The target was 8-oxo-dGTP diphosphatase from Thermoplasmata: MRRVTAAVAVKGGRVLLARRREGDEMGGYWEFPGGEVEEGECDAGCLRREIREELGVSCSVLEKLGEFEDPEAGITLVAYLVDLPEEGYKLASHREVRWVYLARIERYQMPPLDREIVKKLRTLTRP

The starting nanobody, numbered sequentially along its chain, was: QVQLQESGGGLVQAGGSLRLSCAASGTTSNILRMGWYRQAPGKEREFVAAIVLYAIPLYADSVKGRFTISRDNAKNTVYLQMNSLKPEDTAVYYCAVIRLTESGSGDLLYWGQGTQVTVSS

Computed backbone of the complex, before any changes:
């Protein structure tokens, strides 16, 4: 099972999503930024490295929100709350980033595991 | 186990103010929602306000603009500043806390014992 991190930044009822470039089956999909944990690397180290590489900013890694498995793909997606700047990004691998309201997030096409993160956030934000 | 200690309730005249506090103790890691519900006599318990994800406030429509919720993350304490109180705010106010399990697969919900708020005319 490959371990992949996801950075969940939440501000003012919005979350930061990154849109994948074209070139595979998930081209154009919106996802939480992150990446695969490398040998000898912890989750927090992976998140800091990936956010620096992908968005060009630093981040603080906060609480783990959960782990979500896709046995068919051989992936465990581990999501963390993070704190990162609201602007000033330099994109390396995504074609755009956007702060998206949770209330309207269904309008964004997302991979199935990223949808599990959304379900968790909704549980925490319901009245 | 999380244990909740509520304080700050009481009797106040309409137009007055009260400040509720709820301090969490015990196993306080991963507390991602702290808030308040209230129950008036003969009514169902209803949502009042919560801080979620450490910093995001949520309010019921009936209290927006009058109540302010805040959280001291270091003390695991949530506060509810209640201004411009009305007789219809009279209720038992319950602190409610959600802590996530380490895996994130389950939510643990804890309730306080309640504190009475009475608003007289």

All structures and binding effects here are computed estimates that experiments would have to confirm.

## Variant 1: I56S/L58V/G104Y

In the nanobody's CDR2, I56 packed against target V10 and L58 against T125, while G104 in CDR3 grazed L65, G66 and K120. By the model, the variant was far less likely to bind and was dropped. No reliable pose emerged. Shrinking two hydrophobic side chains or crowding the glycine site could each have been responsible.

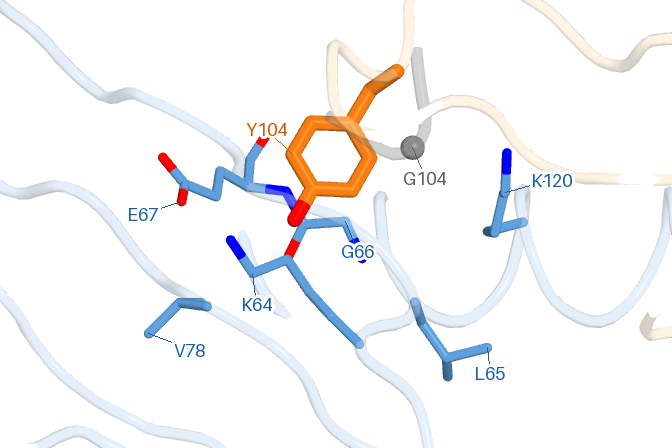
G104Y overlaid on the earlier pose near target L65, G66 and K120, with the old side chain gray, the new one orange and target residues blue. Dashes in these pictures mark polar contacts in a single prediction; some don't hold up in repeat predictions, and the text doesn't count them.

## Variant 2: N30F/V52N/S105A

N30 in CDR1 brushed target E63, V52 in CDR2 rested on L124 and T125, and S105 in CDR3 had no stable partner. The model judged this variant much less likely to bind and could not place it confidently. Polar asparagine may have suited the leucine contact poorly, though the mutations were not separated.

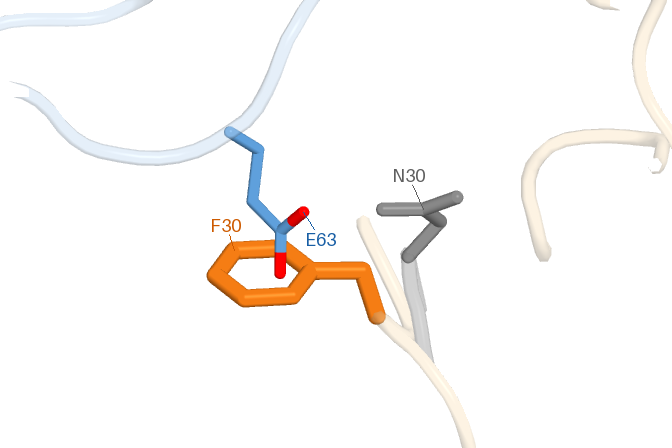
N30F overlaid on the earlier pose beside target E63.

## Variant 3: N30G/L100I/E102P

N30 lightly touched target E63. In CDR3, L100 packed against L65 and K120, and E102 skimmed K64. This combination was more likely to bind, by the model, and became the current lead. I100 retained only the L65 contact, while G30 and P102 remained peripheral. Proline may have stiffened the loop, but these contacts did not explain the gain.

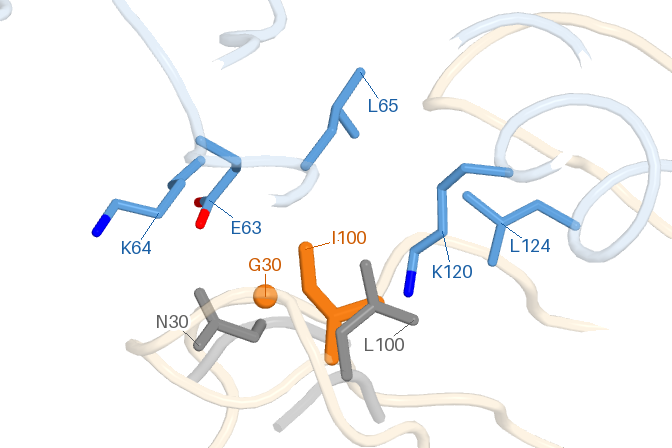
L100I and N30G near target E63, K64, L65 and K120.

## Variant 4: V52L

The binder's V52 sat against L124 and T125 of the target helix. Leucine made the design less likely to bind in the model and was not kept. L52 touched the same residues, and framework Y37 gained a contact with target P127. The compact valine probably fitted this surface better.

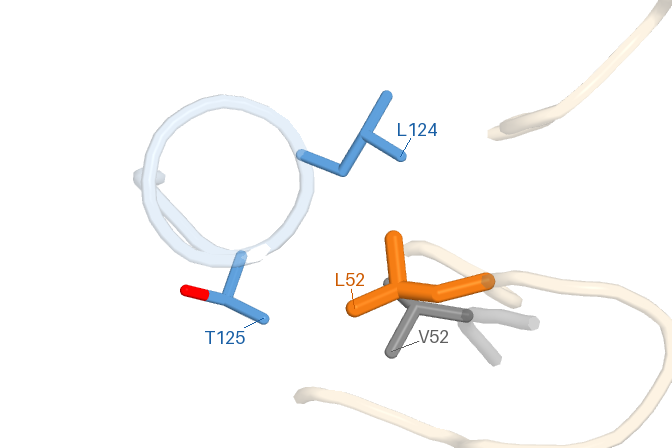
V52L against target L124 and T125.

## Variant 5: G104A

In the current lead, the backbone of G104 hydrogen-bonded to target K120. With alanine, the design was about as likely to bind, by the model, so the lead stayed. A104 had no lasting contact, but binder R33, I98 and I100 gained packing against target L124, perhaps offsetting the lost bond.

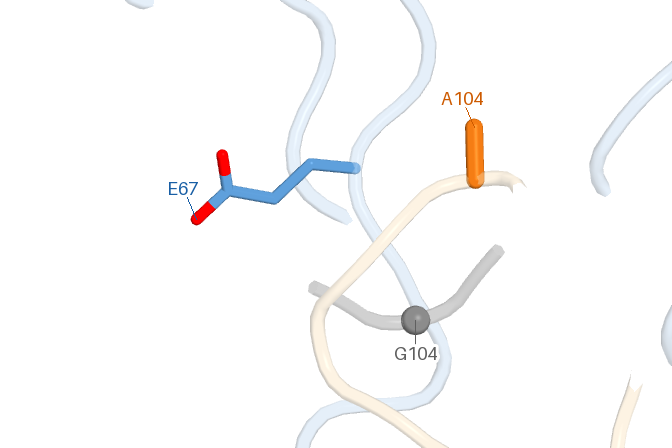
G104A near target E67, with the old binder overlaid on the new pose.

## Variant 6: G30N/Y54R/G104L

G30 grazed target E63, and G104 bonded to K120. Y54 in CDR2 hydrogen-bonded to E63 and packed against E63 and L81. The modelled likelihood of binding was essentially unchanged, and the lead was retained. R54 formed a salt bridge with E63 and lay along L62, E63 and L81. L104 touched E67 and E69 instead of K120, and N30 stayed marginal. Gains and losses may have cancelled.

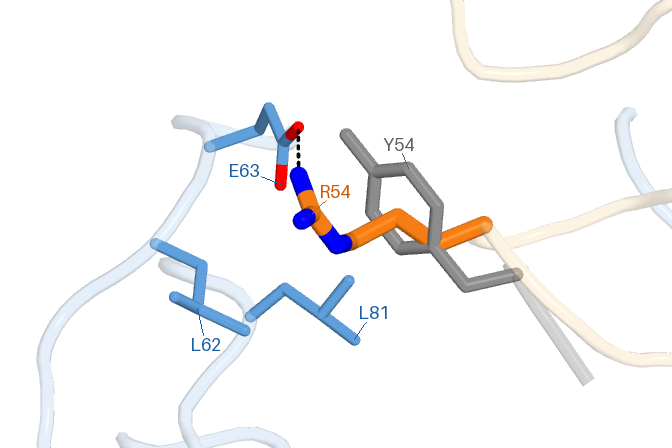
Y54R beside target L62, E63 and L81.

## Variant 7: R33E/S103Y/G104R

R33 in CDR1 hydrogen-bonded to the backbone of target L124 and R126. In CDR3, S103 brushed K64 and G66, and G104 bonded to K120. The model found the variant far less likely to bind, with no dependable pose. Glutamate cannot donate hydrogen bonds to backbone carbonyls as arginine can, which made R33E a plausible cause, although the bulkier CDR3 may also have contributed.

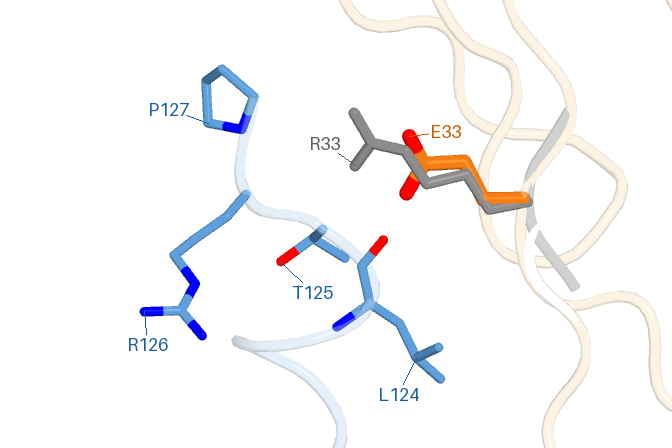
R33E overlaid on the earlier pose near target L124 and R126.

## Variant 8: L53D/P102F/G104E

L53 in CDR2 packed against target V10 and L121, P102 skimmed K64, and G104 bonded to K120. Binding became much less likely by the model, which settled on no clear pose. Burying aspartate among nonpolar residues would be costly, but the CDR3 mutations could have shared the blame.

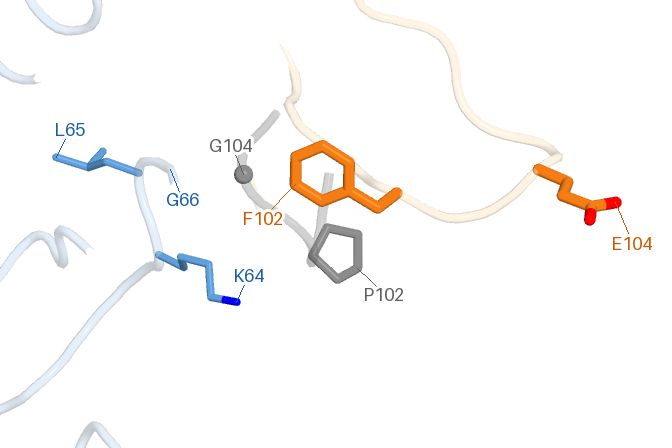
P102F and G104E overlaid on the earlier pose near target K64, L65 and G66.

## Variant 9: Y54V

The binder's Y54 lay against target E63 and L81 and hydrogen-bonded to E63. Valine made the design more likely to bind, by the model, and it became the current lead. V54 only grazed L81, but I100 gained packing against target K64, and G104 formed a backbone-to-backbone hydrogen bond with E67. Removing the ring may have let CDR3 settle against the target's strand, so a local loss could have improved the overall fit.

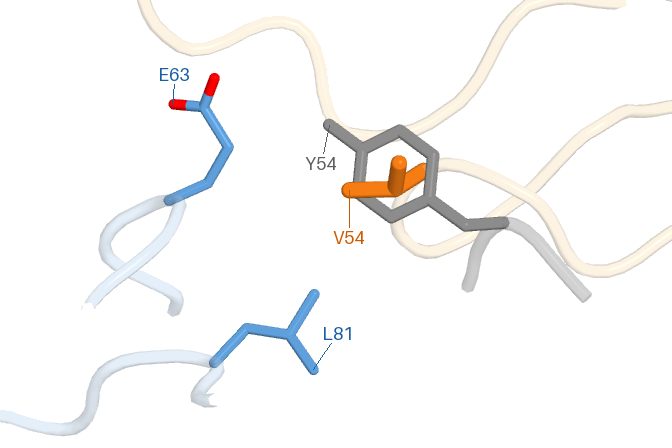
Y54V beside target E63 and L81.

## Variant 10: V54R/L58I/S105T

V54 made slight contact with target L81, L58 rested on T125, and S105 had no regular partner. The model rated the variant more likely to bind, and it took over as the current lead. R54 packed along L62, E63 and L81 and formed a salt bridge with E63. I58 kept the T125 contact, and T105 brushed E67. Elsewhere, G30 lost a backbone bond to E63, and L53 lost contact with L121.

Arginine's long stem and charged tip plausibly suited this partly hydrophobic, partly acidic site. However, it was not tested alone, and it had brought no net gain in variant 6.

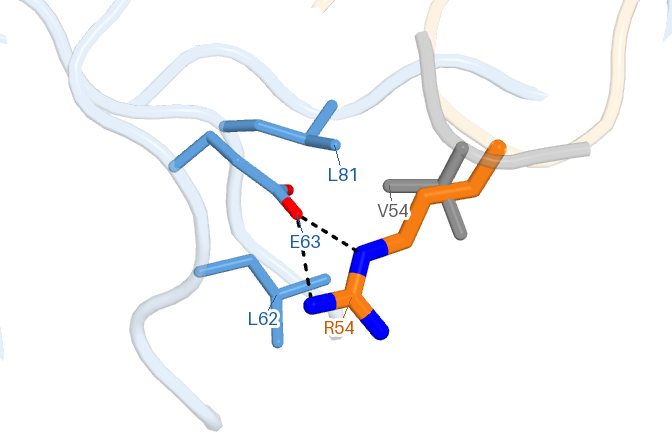
V54R against target L62, E63 and L81.

## Variant 11: I58K/I98M/I100Y

I58 packed against target T125. In CDR3, I98 grazed L124, and I100 lay on K64 and L65. This variant was far less likely to bind, by the model, and yielded no trustworthy pose. Added charge at 58 or extra bulk in CDR3 might have disrupted the fit.

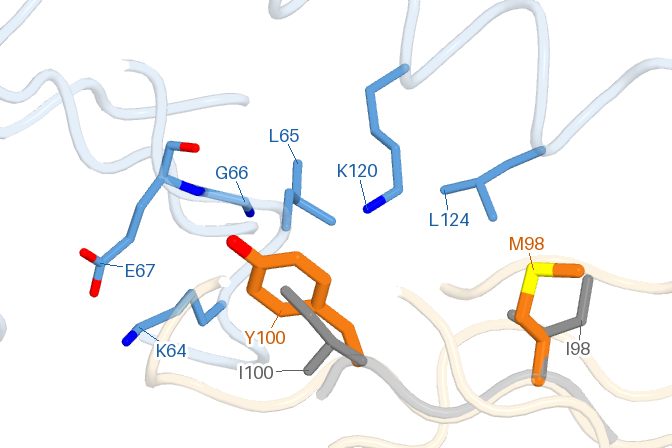
I100Y and I98M overlaid on the earlier pose near target K64, L65 and L124.

## Variant 12: R54K

The binder's R54 paired with target E63 and also packed against L62 and L81. Lysine left the design about equally likely to bind in the model, so arginine stayed. K54 preserved the salt bridge and the packing on E63 and L81, but not L62. G30 regained its bond to E63, while L32 reached target L65 and L53 reached L124. Either long, positive side chain apparently served.

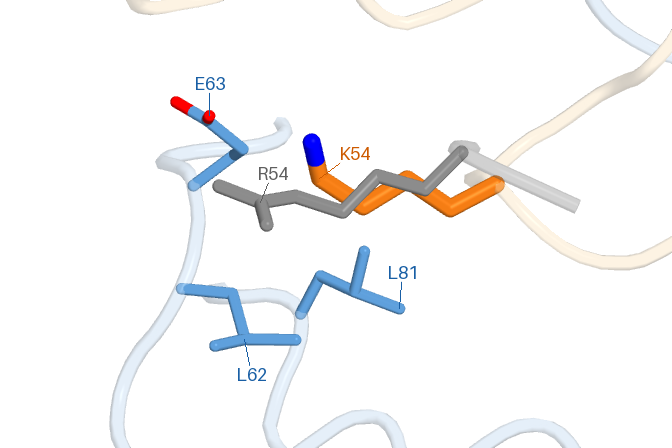
R54K beside target L62, E63 and L81.

## Variant 13: R54Y/I56V/D107E

R54 formed a salt bridge with target E63, as did D107 in CDR3 with K120, and I56 packed against V10. By the model, the variant was less likely to bind and was set aside. Y54 hydrogen-bonded to E63, V56 only skimmed V10 and G13, and E107 kept the K120 bridge. L53 gained packing on V10 and L121, but L32 lost L124 and I100 lost K64. G104 exchanged its E67 bond for one to K120. That CDR3 shift reversed the one in variant 9, suggesting a role for tyrosine.

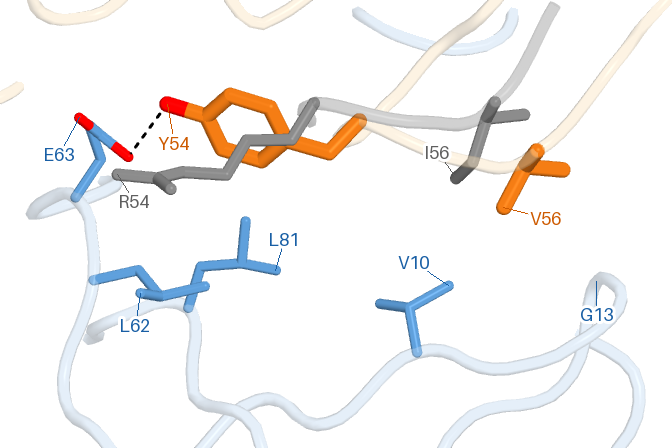
R54Y and I56V near target V10, G13, E63 and L81.

## Variant 14: V52I/L53F/S103T

V52 rested on target L124 and T125, L53 packed against L81, and S103 brushed E67. The model made this variant much less likely to bind. Yet F53 contacted V10, L65, L81, L121, L124 and T125. Meanwhile, I52 lost L124, R54 lost L81, and T103 only grazed K64 and E67. The ring may have displaced its neighbors, and a broader set of contacts did not guarantee a better prediction.

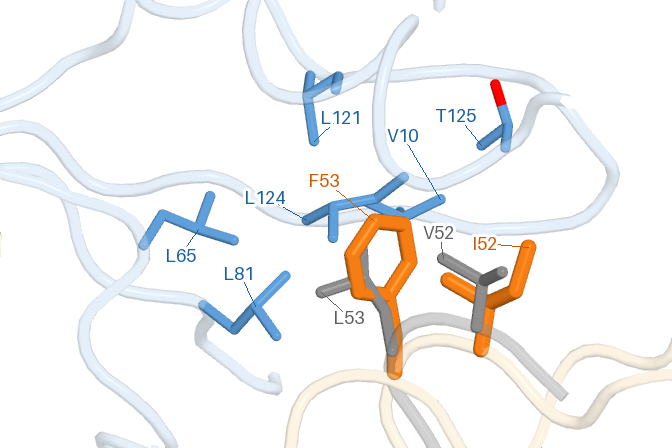
L53F and V52I among target V10, L65, L81, L121, L124 and T125.

## Variant 15: L32I

L32 in CDR1 packed against target E63 and L124. With isoleucine, the design was less likely to bind, by the model, and the lead stood. I32 kept both contacts and added L65, L53 regained L121, and the P102 backbone bonded to K64. However, I100 lost its K64 packing and G104 its E67 bond. Branching nearer the backbone may have nudged CDR3 out of its favored position.

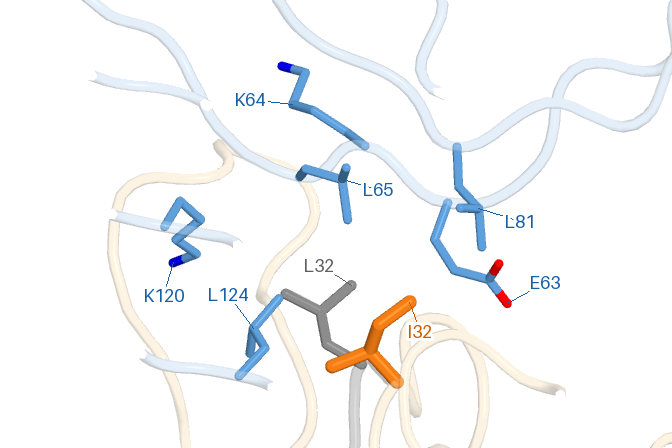
L32I near target E63, L65 and L124.

## Variant 16: G30Y/L32I/I100F

G30 lightly touched target E63, L32 packed against E63 and L124, and I100 lay on K64 and L65. The variant came out far less likely to bind in the model, without a convincing pose. L32I had already been unfavorable alone, and the aromatic rings probably added crowding.

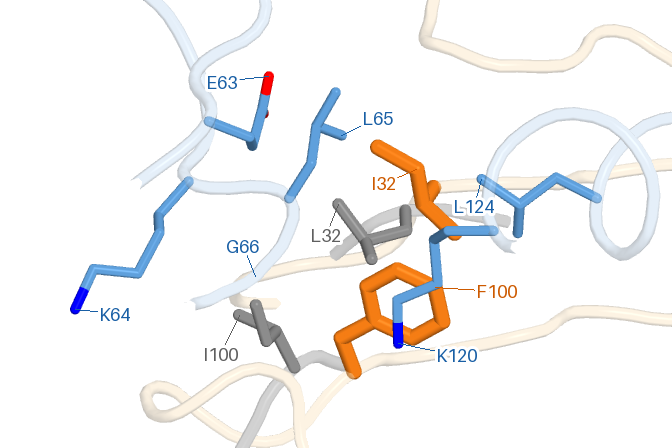
L32I and I100F near target E63, K64, L65 and L124.

## Variant 17: V52L/G104L/D107E

V52 sat on target L124 and T125, G104 bonded to the E67 backbone, and D107 paired with K120. By the model, binding was much less likely, and no reliable pose was found. V52L had been unfavorable alone. G104L had been tolerated in variant 6, but may have cost more once this position bonded to E67.

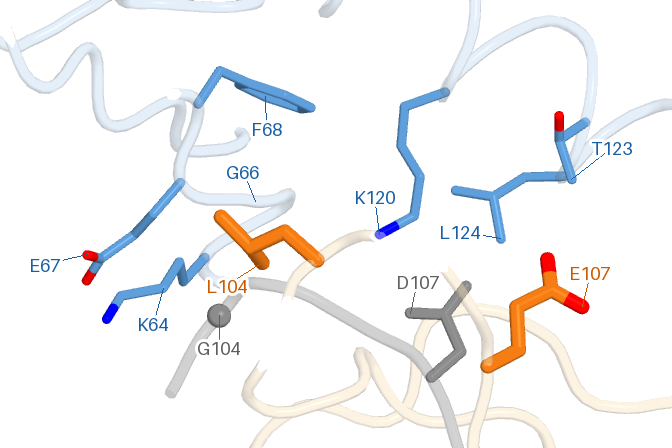
G104L and D107E overlaid on the earlier pose near target E67 and K120.

## What the predictions favor

Variant 10 was the best design overall. It carried N30G/Y54R/L58I/L100I/E102P/S105T, had a confidently predicted interface, and was far more likely to bind than the starting nanobody, by the model.

Its sequence was: QVQLQESGGGLVQAGGSLRLSCAASGTTSGILRMGWYRQAPGKEREFVAAIVLRAIPIYADSVKGRFTISRDNAKNTVYLQMNSLKPEDTAVYYCAVIRITPSGTGDLLYWGQGTQVTVSS

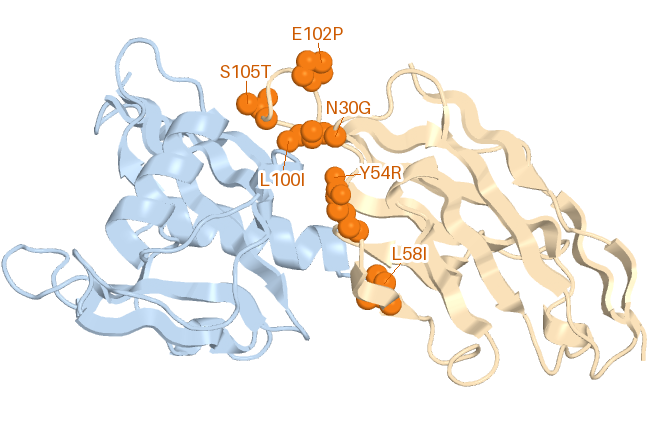
The final complex, with the target pale blue, the binder pale orange and side chains differing from the start as orange spheres.

The predictions favored aliphatic side chains across the target's strands and terminal helix: binder L32 on E63 and L124, V52 on L124 and T125, L53 on L81, I56 on V10, I58 on T125, and I100 on K64 and L65. Framework F47 added packing against P127.

Around this core, they favored arginine or lysine at binder position 54 facing target E63, an acidic residue at 107 facing K120, and R33 bonding to the backbone of L124 and R126. G104 supplied a backbone bond to E67.

The clearest changes to avoid were V52L, L32I and tyrosine at 54, each disfavored in a single-mutation comparison. Polar or charged replacements in the hydrophobic core, charge reversal at 33, and aromatic rings at 30, 53 or 100 also accompanied large predicted losses, though only in combination with other mutations.